Student: The target is a STAS/SEC14 domain-containing protein, with this sequence: MILYHTDPDSAVIEISVEGKITDHELREAIELMRGDLELNGKTRVLERIEHFTGIEPKALWTDMTLGVPLARKITRAAVVADAGWIHASMHLARFFTKAEIKAFHVNELEQARAWINA

The starting design is a 71-residue minibinder: FYHYAYYYFPELAKQLRSEAAVDAHQREAEDFFRRMEAVYARDPRIRRGLEAMREQAREQNRLHRERLRRQ

Folding the sequences together gives this model.
Amino acid sequence: MILYHTDPDSAVIEISVEGKITDHELREAIELMRGDLELNGKTRVLERIEHFTGIEPKALWTDMTLGVPLARKITRAAVVADAGWIHASMHLARFFTKAEIKAFHVNELEQARAWINA
Amino acid sequence: FYHYAYYYFPELAKQLRSEAAVDAHQREAEDFFRRMEAVYARDPRIRRGLEAMREQAREQNRLHRERLRRQ
């Protein structure tokens, strides 16, 4: 599951991921995120990932072809997850984005919120 | 974002229990990366990231195949 969270009082786009990412949910999240990035001037993202079990191959294609180009508009991103592969993936960030990206563990959510709002 | 491809190809393969499954997953990875390199043909920075991820997937799959053989 991937869900987009809207808070008009927040300058931060918030996305949550649990279990398996489906293509339908990802496309919905991308369209909402496009609105905030292009129309509402939000360029900072907090992504929380818990109990991740997989991603539909179609959703993977959607993410790489629609999500990655959209993410170029992001200036700062916090990724909150305990999964080692998330933290290991940070060494590749500079190839896909110019954004400042930082990974946090799940018990560091408050630190991540402070950092993404700074 | 890019880290889900990082999960799907280099990390997911570690859960596979047979050399045949790892080989099939590696063929899927090579096809995926070939197609993504075409999508990003005009973005040398993303292409270098895709190349790095592709090579990491190859190495992880090679090591995992060797692990399955020694079991």
């Amino acid at each position: 599951m991937i869900l987009y969270h809207t808070d008009p009082d927040s300058a931060v786009i918030e996305i949550s991921v649990e279990g398996k990412i489906t293509d339908h949910e990802l496309r919905e999240a991308i369209e909402l995120m496009r609105g905030d990035l292009e129309l509402n001037g939000k360029t900072r993202v907090l992504e929380r990932i818990e109990h991740f079990t997989g991603i539909e191959p179609k959703a993977l294609w959607t993410d790489m072809t629609l999500g990655v180009p959209l993410a170029r508009k992001i200036t700062r991103a916090a990724v909150v997850a305990d999964a080692g592969w998330i933290h290991a993936s940070m060494h590749l960030a500079r190839f896909f984005t110019k954004a400042e990206i930082k990974a946090f563990h799940v018990n560091e959510l408050e630190q991540a919120r402070a950092w993404i709002n700074a | 974002f890019y880290h889900y491809a990082y999960y799907y190809f280099p990390e997911l393969a570690k859960q596979l229990r047979s050399e045949a499954a790892v080989d099939a997953h590696q063929r899927e990875a090579e096809d995926f990366f070939r197609r993504m390199e075409a999508v990003y043909a005009r973005d040398p920075r993303i292409r270098r990231g895709l190349e790095a991820m592709r090579e990491q997937a190859r190495e992880q799959n090679r090591l995992h195949r060797e692990r399955l053989r020694r079991q």

What is the site like?

Tutor: It is largely nonpolar, formed by helices and the adjoining strands and loops. The binder's first helix lays aromatic rings there and hydrogen-bonds to target Glu47. Its second helix covers target Trp61 and Met64, and its third lies along target Phe95 and Phe96. All structures and binding changes here are computed, not measured.

Student: What happens with Tyr4 to Ser, Glu11 to Leu and Phe32 to Ile in the binder?

Tutor: That mutant is predicted to bind more weakly than the start, our first baseline. Tyr4, in the first helix, nestles among target Ile21, Phe52, Ile55 and Trp85 and hydrogen-bonds to Glu47; little serine does neither. Ile32 loses target Trp61 and Met64, while Leu11 still touches target Trp85. Either loss of packing could matter.

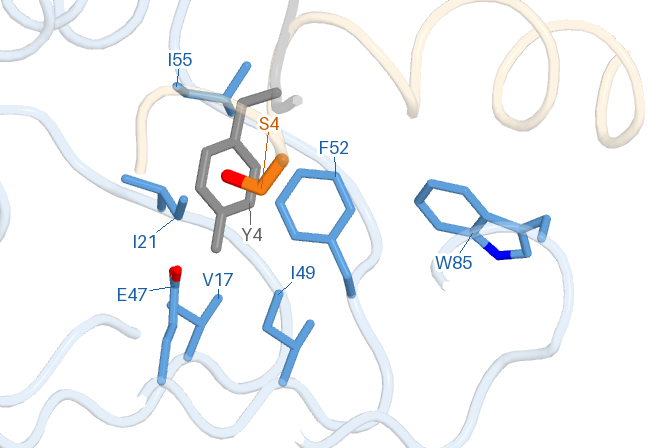
Tyr4 to Ser, old side chain gray and new orange, with target residues including Ile21, Glu47 and Phe52 in blue. In every panel, a dashed line is a polar contact in that particular model; only those that persist from model to model count as bonds in the text.

Student: And Phe1 to Met, Tyr2 to Phe and Tyr4 to Leu?

Tutor: Predicted affinity is about the same, so the baseline stays. Leu4 keeps only target Ile21, and both hydrogen bonds to target Glu47 disappear. Phe2 gains target Val68 and bonds through its backbone to target Asp63, which may compensate.

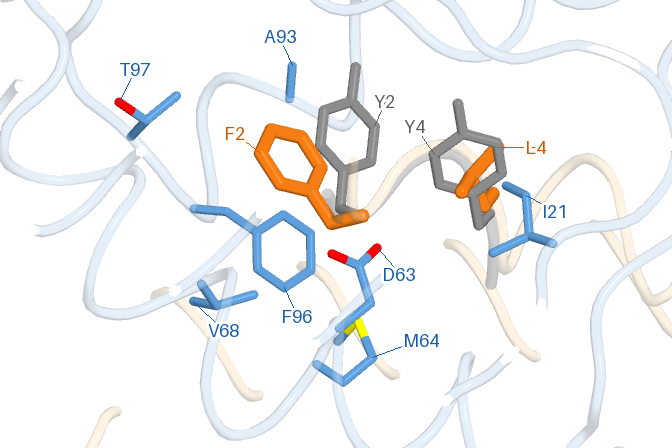
Tyr2 to Phe and Tyr4 to Leu, with target Ile21, Asp63, Val68 and Phe96.

Student: What about Ala5 to Met with Leu50 to Ile?

Tutor: No real change in affinity is expected, and neither is kept. The longer Met5 retains target Met64 and reaches Phe96, while Ile50, in the third helix, nearly lets go of that same ring. Gain and loss may cancel.

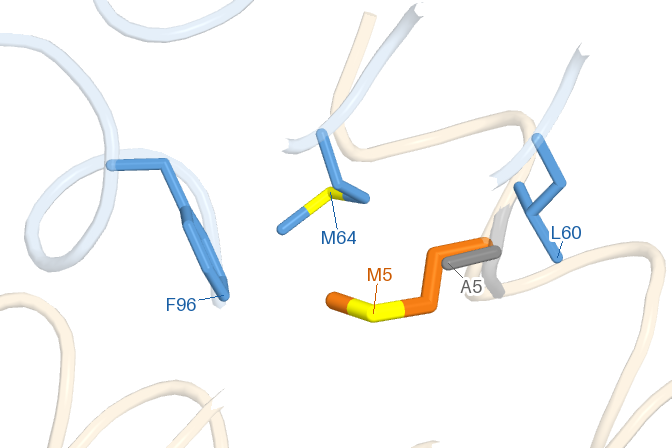
Ala5 to Met, with target Leu60, Met64 and Phe96.

Student: How do Tyr2 to Trp and Arg45 to Ile fare?

Tutor: The mutant is predicted to bind much like the baseline, which stands. The larger Trp2 keeps the hydrogen bond to target Ser89's backbone and adds target Met90, Thr97 and Ile101. Ile45 cannot make arginine's bonds to the backbone of target Arg94 and Thr97, perhaps offsetting that packing.

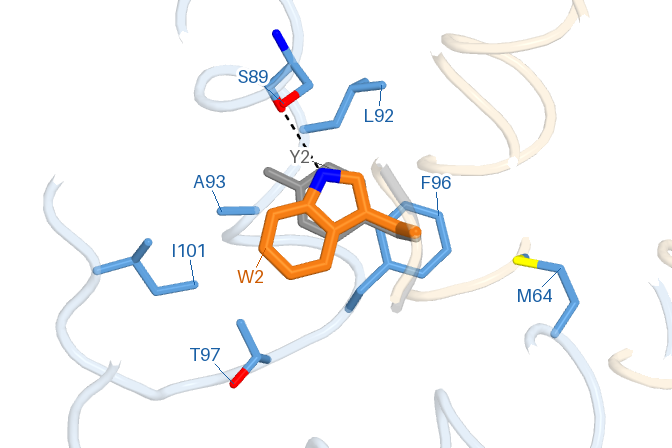
Tyr2 to Trp, with target Ser89, Phe96, Thr97 and Ile101.

Student: Then Phe1 to Tyr, Tyr4 to Gly and Arg45 to Gln?

Tutor: Together they are expected to reduce affinity. Tyr1 still meets target Met33 and Ala71, and Gln45 still bonds to target Arg94. Glycine, lacking a side chain, gives up all of Tyr4's contacts and may loosen the helix, making it the likeliest cause.

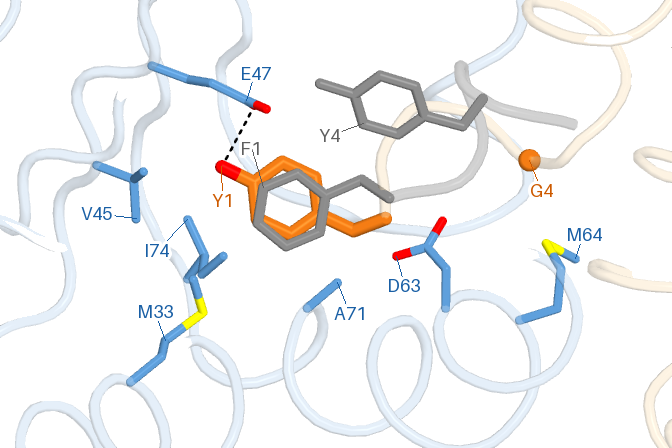
Phe1 to Tyr and Tyr4 to Gly, with target Met33, Glu47 and Ala71.

Student: What do Phe1 to Met and Met53 to Leu do?

Tutor: This mutant is predicted to bind more tightly and becomes the baseline. At the binder's tip, Met1 leaves target Met33, keeps Ala71 and gains a hydrogen bond from its backbone to target Asp63. A flexible side chain may let the terminus settle there. Leu53 holds target Leu92 but loses Phe96. Neither mutation appears alone, so the credit cannot be divided.

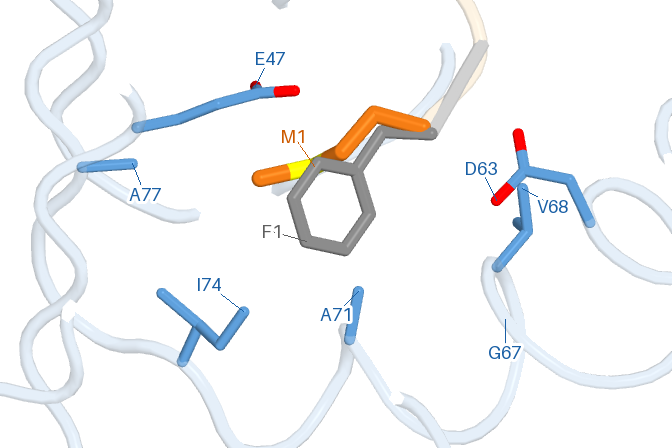
Phe1 to Met, with target Asp63, Gly67 and Ala71.

Student: From there, Tyr7 to Arg, Phe9 to Leu and Leu53 to Lys?

Tutor: Expect a large reduction in affinity. The mutant cannot be placed reliably, so its contacts are unknown. In the baseline, Tyr7 lies against target Phe52, Gly54 and Trp85, Phe9 against target Leu60, and Leu53 against target Leu92. Charged side chains plausibly suit those nonpolar surfaces poorly.

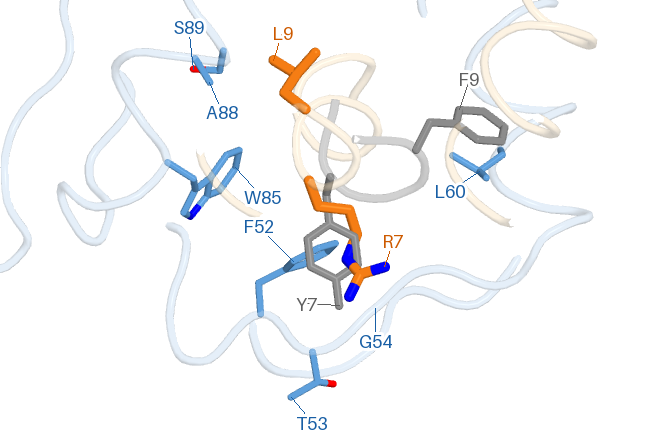
Tyr7 to Arg and Phe9 to Leu, with target Phe52, Leu60 and Trp85.

Student: And Tyr4 to Met, Arg45 to Gln and Leu50 to Met?

Tutor: Weaker binding is predicted. Met4 preserves packing with target Ile21, Phe52 and Ile55, but loses Ile49, Trp85 and the bond to Glu47. Gln45 leaves target Lys98, and Met50 adds target Met64. The missing ring and hydroxyl may outweigh that gain.

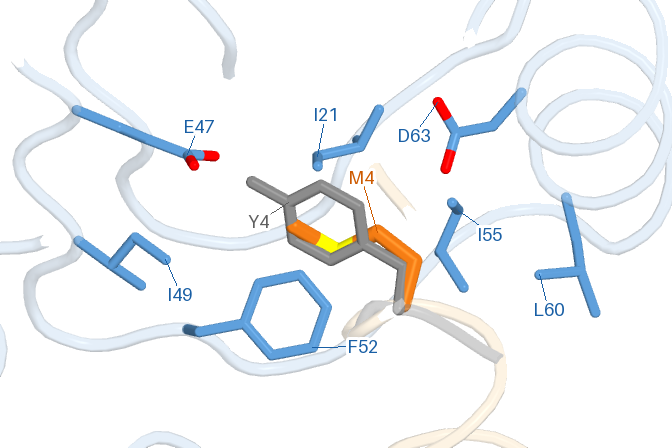
Tyr4 to Met, with target Ile21, Glu47, Phe52 and Ile55.

Student: What about Met1 to Arg with Gly49 to Met?

Tutor: The pair is expected to reduce affinity sharply, and no trustworthy bound arrangement emerges. Arginine puts a charge where Met1 touches target Ala71. Gly49, in the third helix, just grazes target Phe95 and Phe96, so a side chain there might crowd them.

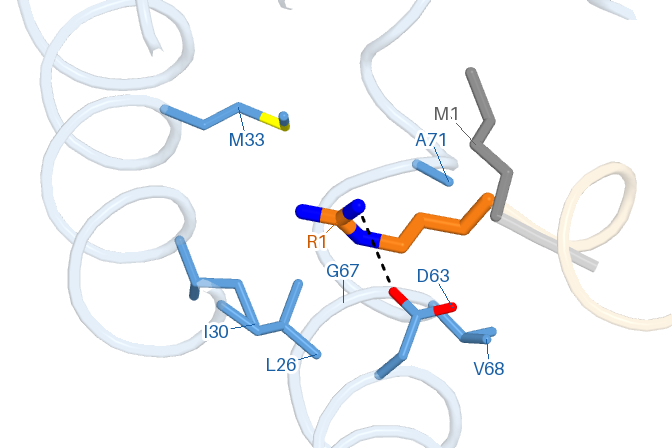
Met1 to Arg, with target Met33, Asp63 and Ala71.

Student: And Met1 to Arg with Gly49 to Phe and Gln56 to Asn?

Tutor: It too is predicted to bind far more weakly, with its placement uncertain. Shortening Gln56 could break its hydrogen bond to target His91. Both this mutant and the previous one combine Arg1 with bulk at position 49, so those suspects cannot be separated.

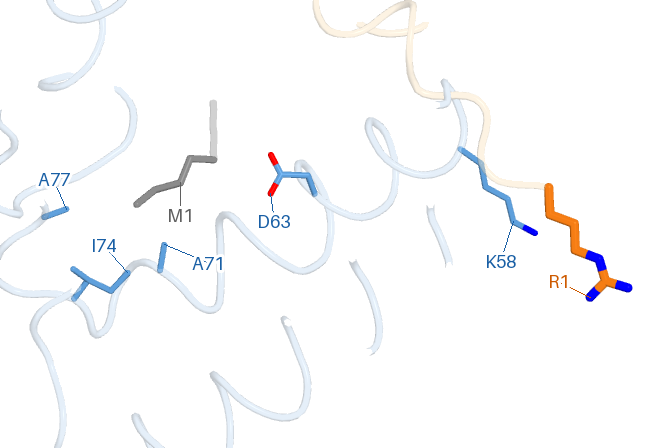
Met1 to Arg, laid onto the earlier design's pose, with target Asp63, Ala71 and Ile74.

Student: How about Tyr2 to Phe, Met36 to Ala and His64 to Arg?

Tutor: These are expected to enhance affinity, and all join the baseline. Without the hydroxyl, Phe2 loses the hydrogen bond to target Ser89 but adds target Met90 and Ile101, nonpolar neighbours that suit a plain ring. In the second helix, Ala36 keeps only target Met64, while binder Val39 picks up target Trp61. Binder Arg64 makes no lasting contact. Phe2's fit is an appealing explanation, but it isn't isolated.

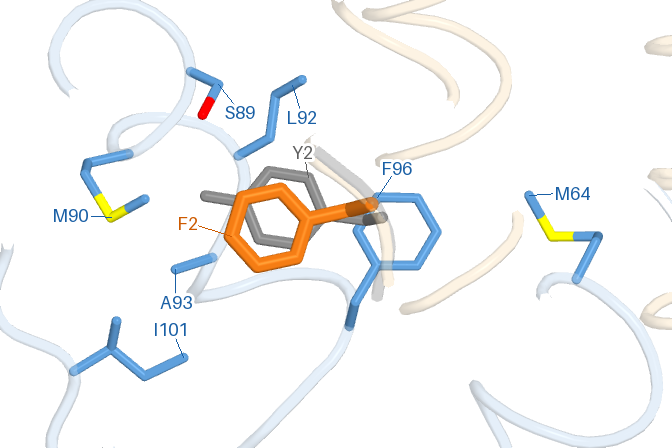
Tyr2 to Phe, with target Ser89, Met90, Phe96 and Ile101.

Student: What follows from Tyr7 to Arg, Phe32 to Met and Ile46 to Val?

Tutor: Much weaker binding is predicted. Arg7 stays on target Phe52 and Trp85 but loses Thr53 and Gly54. Where Phe32 covers target Leu60, Trp61 and Met64, methionine only brushes the first two. Val46 keeps target Phe96, so the lost rings seem the likelier cause.

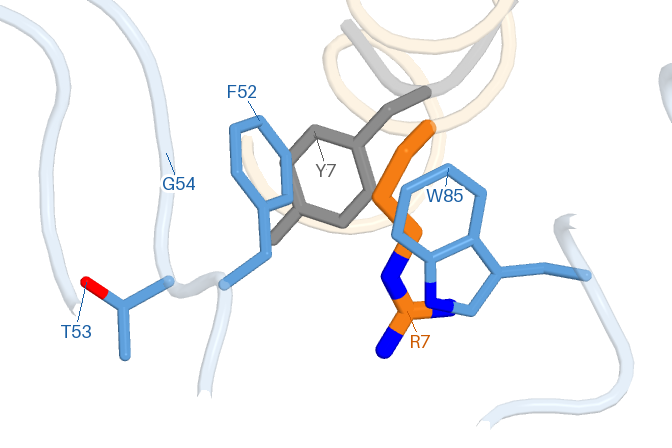
Tyr7 to Arg, with target Phe52, Thr53, Gly54 and Trp85.

Student: And Phe32 to Trp, Ile46 to Leu and Ala52 to Ser?

Tutor: That set is expected to reduce affinity greatly. Trp32 and Leu46 keep their predecessors' partners, and position 52 remains marginal. Some packing slips near the binder's tip, including His3 against target Ile86, but the contacts don't explain so large a drop.

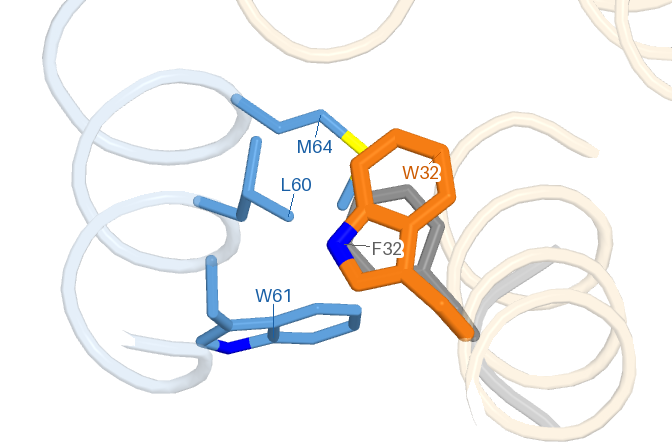
Phe32 to Trp, with target Leu60, Trp61 and Met64.

Student: What of Tyr4 to Leu, His25 to Asn and Glu51 to Arg?

Tutor: The mutant is predicted to bind more weakly. Leu4 retains tyrosine's nonpolar partners and touches target Asp63, but cannot hydrogen-bond to target Glu47. Binder positions 25 and 51 have no persistent contact before or after, which points toward position 4 without proving it.

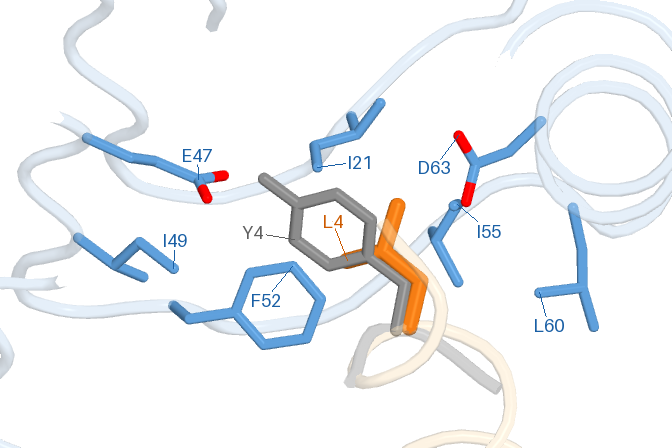
Tyr4 to Leu, with target Ile21, Glu47, Phe52 and Asp63.

Student: And Glu11 to Pro with Asn61 to Tyr?

Tutor: A steep reduction in affinity is expected. Pro11 still touches target Trp85, and binder position 61 stays off the interface, yet the binder shifts, and Phe2 loses target Ser89 and Met90. Proline lacks the backbone hydrogen that helices use, so it may distort the first helix.

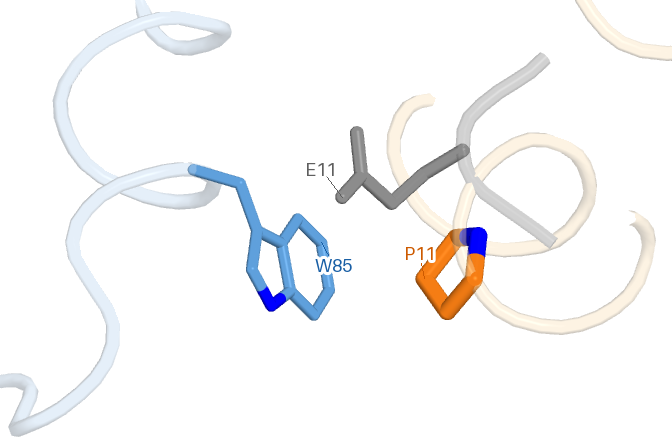
Glu11 to Pro, with target Trp85.

Student: What about Met1 to Leu, Tyr4 to Lys and Ala5 to Leu?

Tutor: They are expected to reduce affinity. Lys4 trades target Glu47 and Phe52 for a salt bridge with Asp63, while Leu1 loses the backbone bond to that aspartate. Both new leucines reach target Met64 and Phe96, apparently without making up the difference.

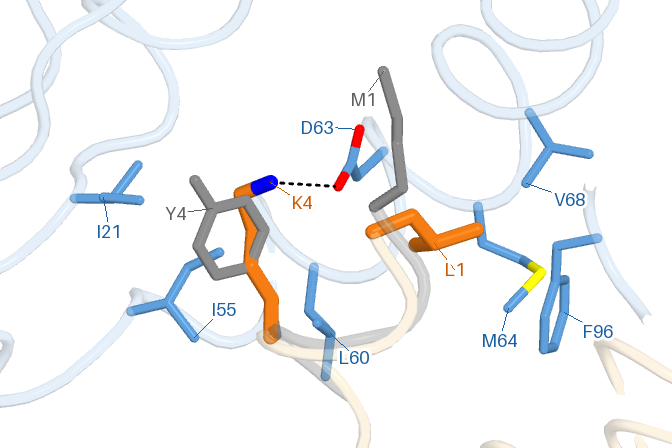
Tyr4 to Lys and Met1 to Leu, with target Ile21, Asp63, Met64 and Phe96.

Student: Which design comes out best?

Tutor: The one carrying Phe1 to Met, Tyr2 to Phe, Met36 to Ala, Met53 to Leu and His64 to Arg. It is predicted to bind far more tightly than the start, with a confidently modelled interface: MFHYAYYYFPELAKQLRSEAAVDAHQREAEDFFRRAEAVYARDPRIRRGLEALREQAREQNRLRRERLRRQ

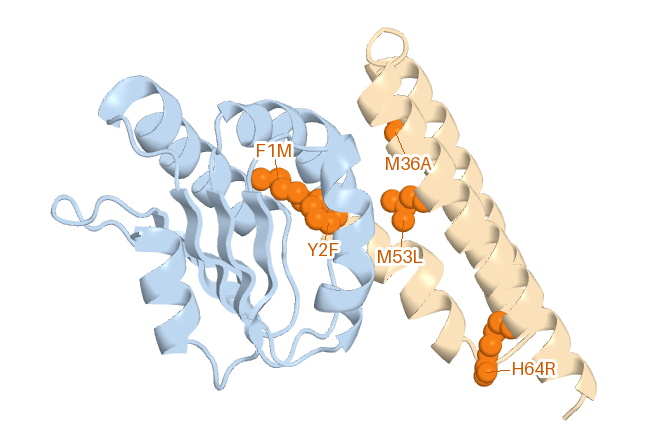
The final complex, target pale blue and binder pale orange, with side chains that differ from the start as orange spheres.

Student: So what does this target want from a binder?

Tutor: The predictions favor an aromatic first helix: Phe2 near target Met90, Phe96 and Ile101, Tyr7 against target Phe52 and Trp85, and Tyr4 combining nonpolar packing with a hydrogen bond to target Glu47. They also favor Met1 at the tip and Phe32 over target Leu60, Trp61 and Met64, while position 36 can be small.

They disfavor arginine at binder positions 1 and 7, proline at 11, bulk at 49, and replacing Phe32. Replacing Tyr4 at best breaks even. Since every mutant combines mutations, each of these preferences is an inference.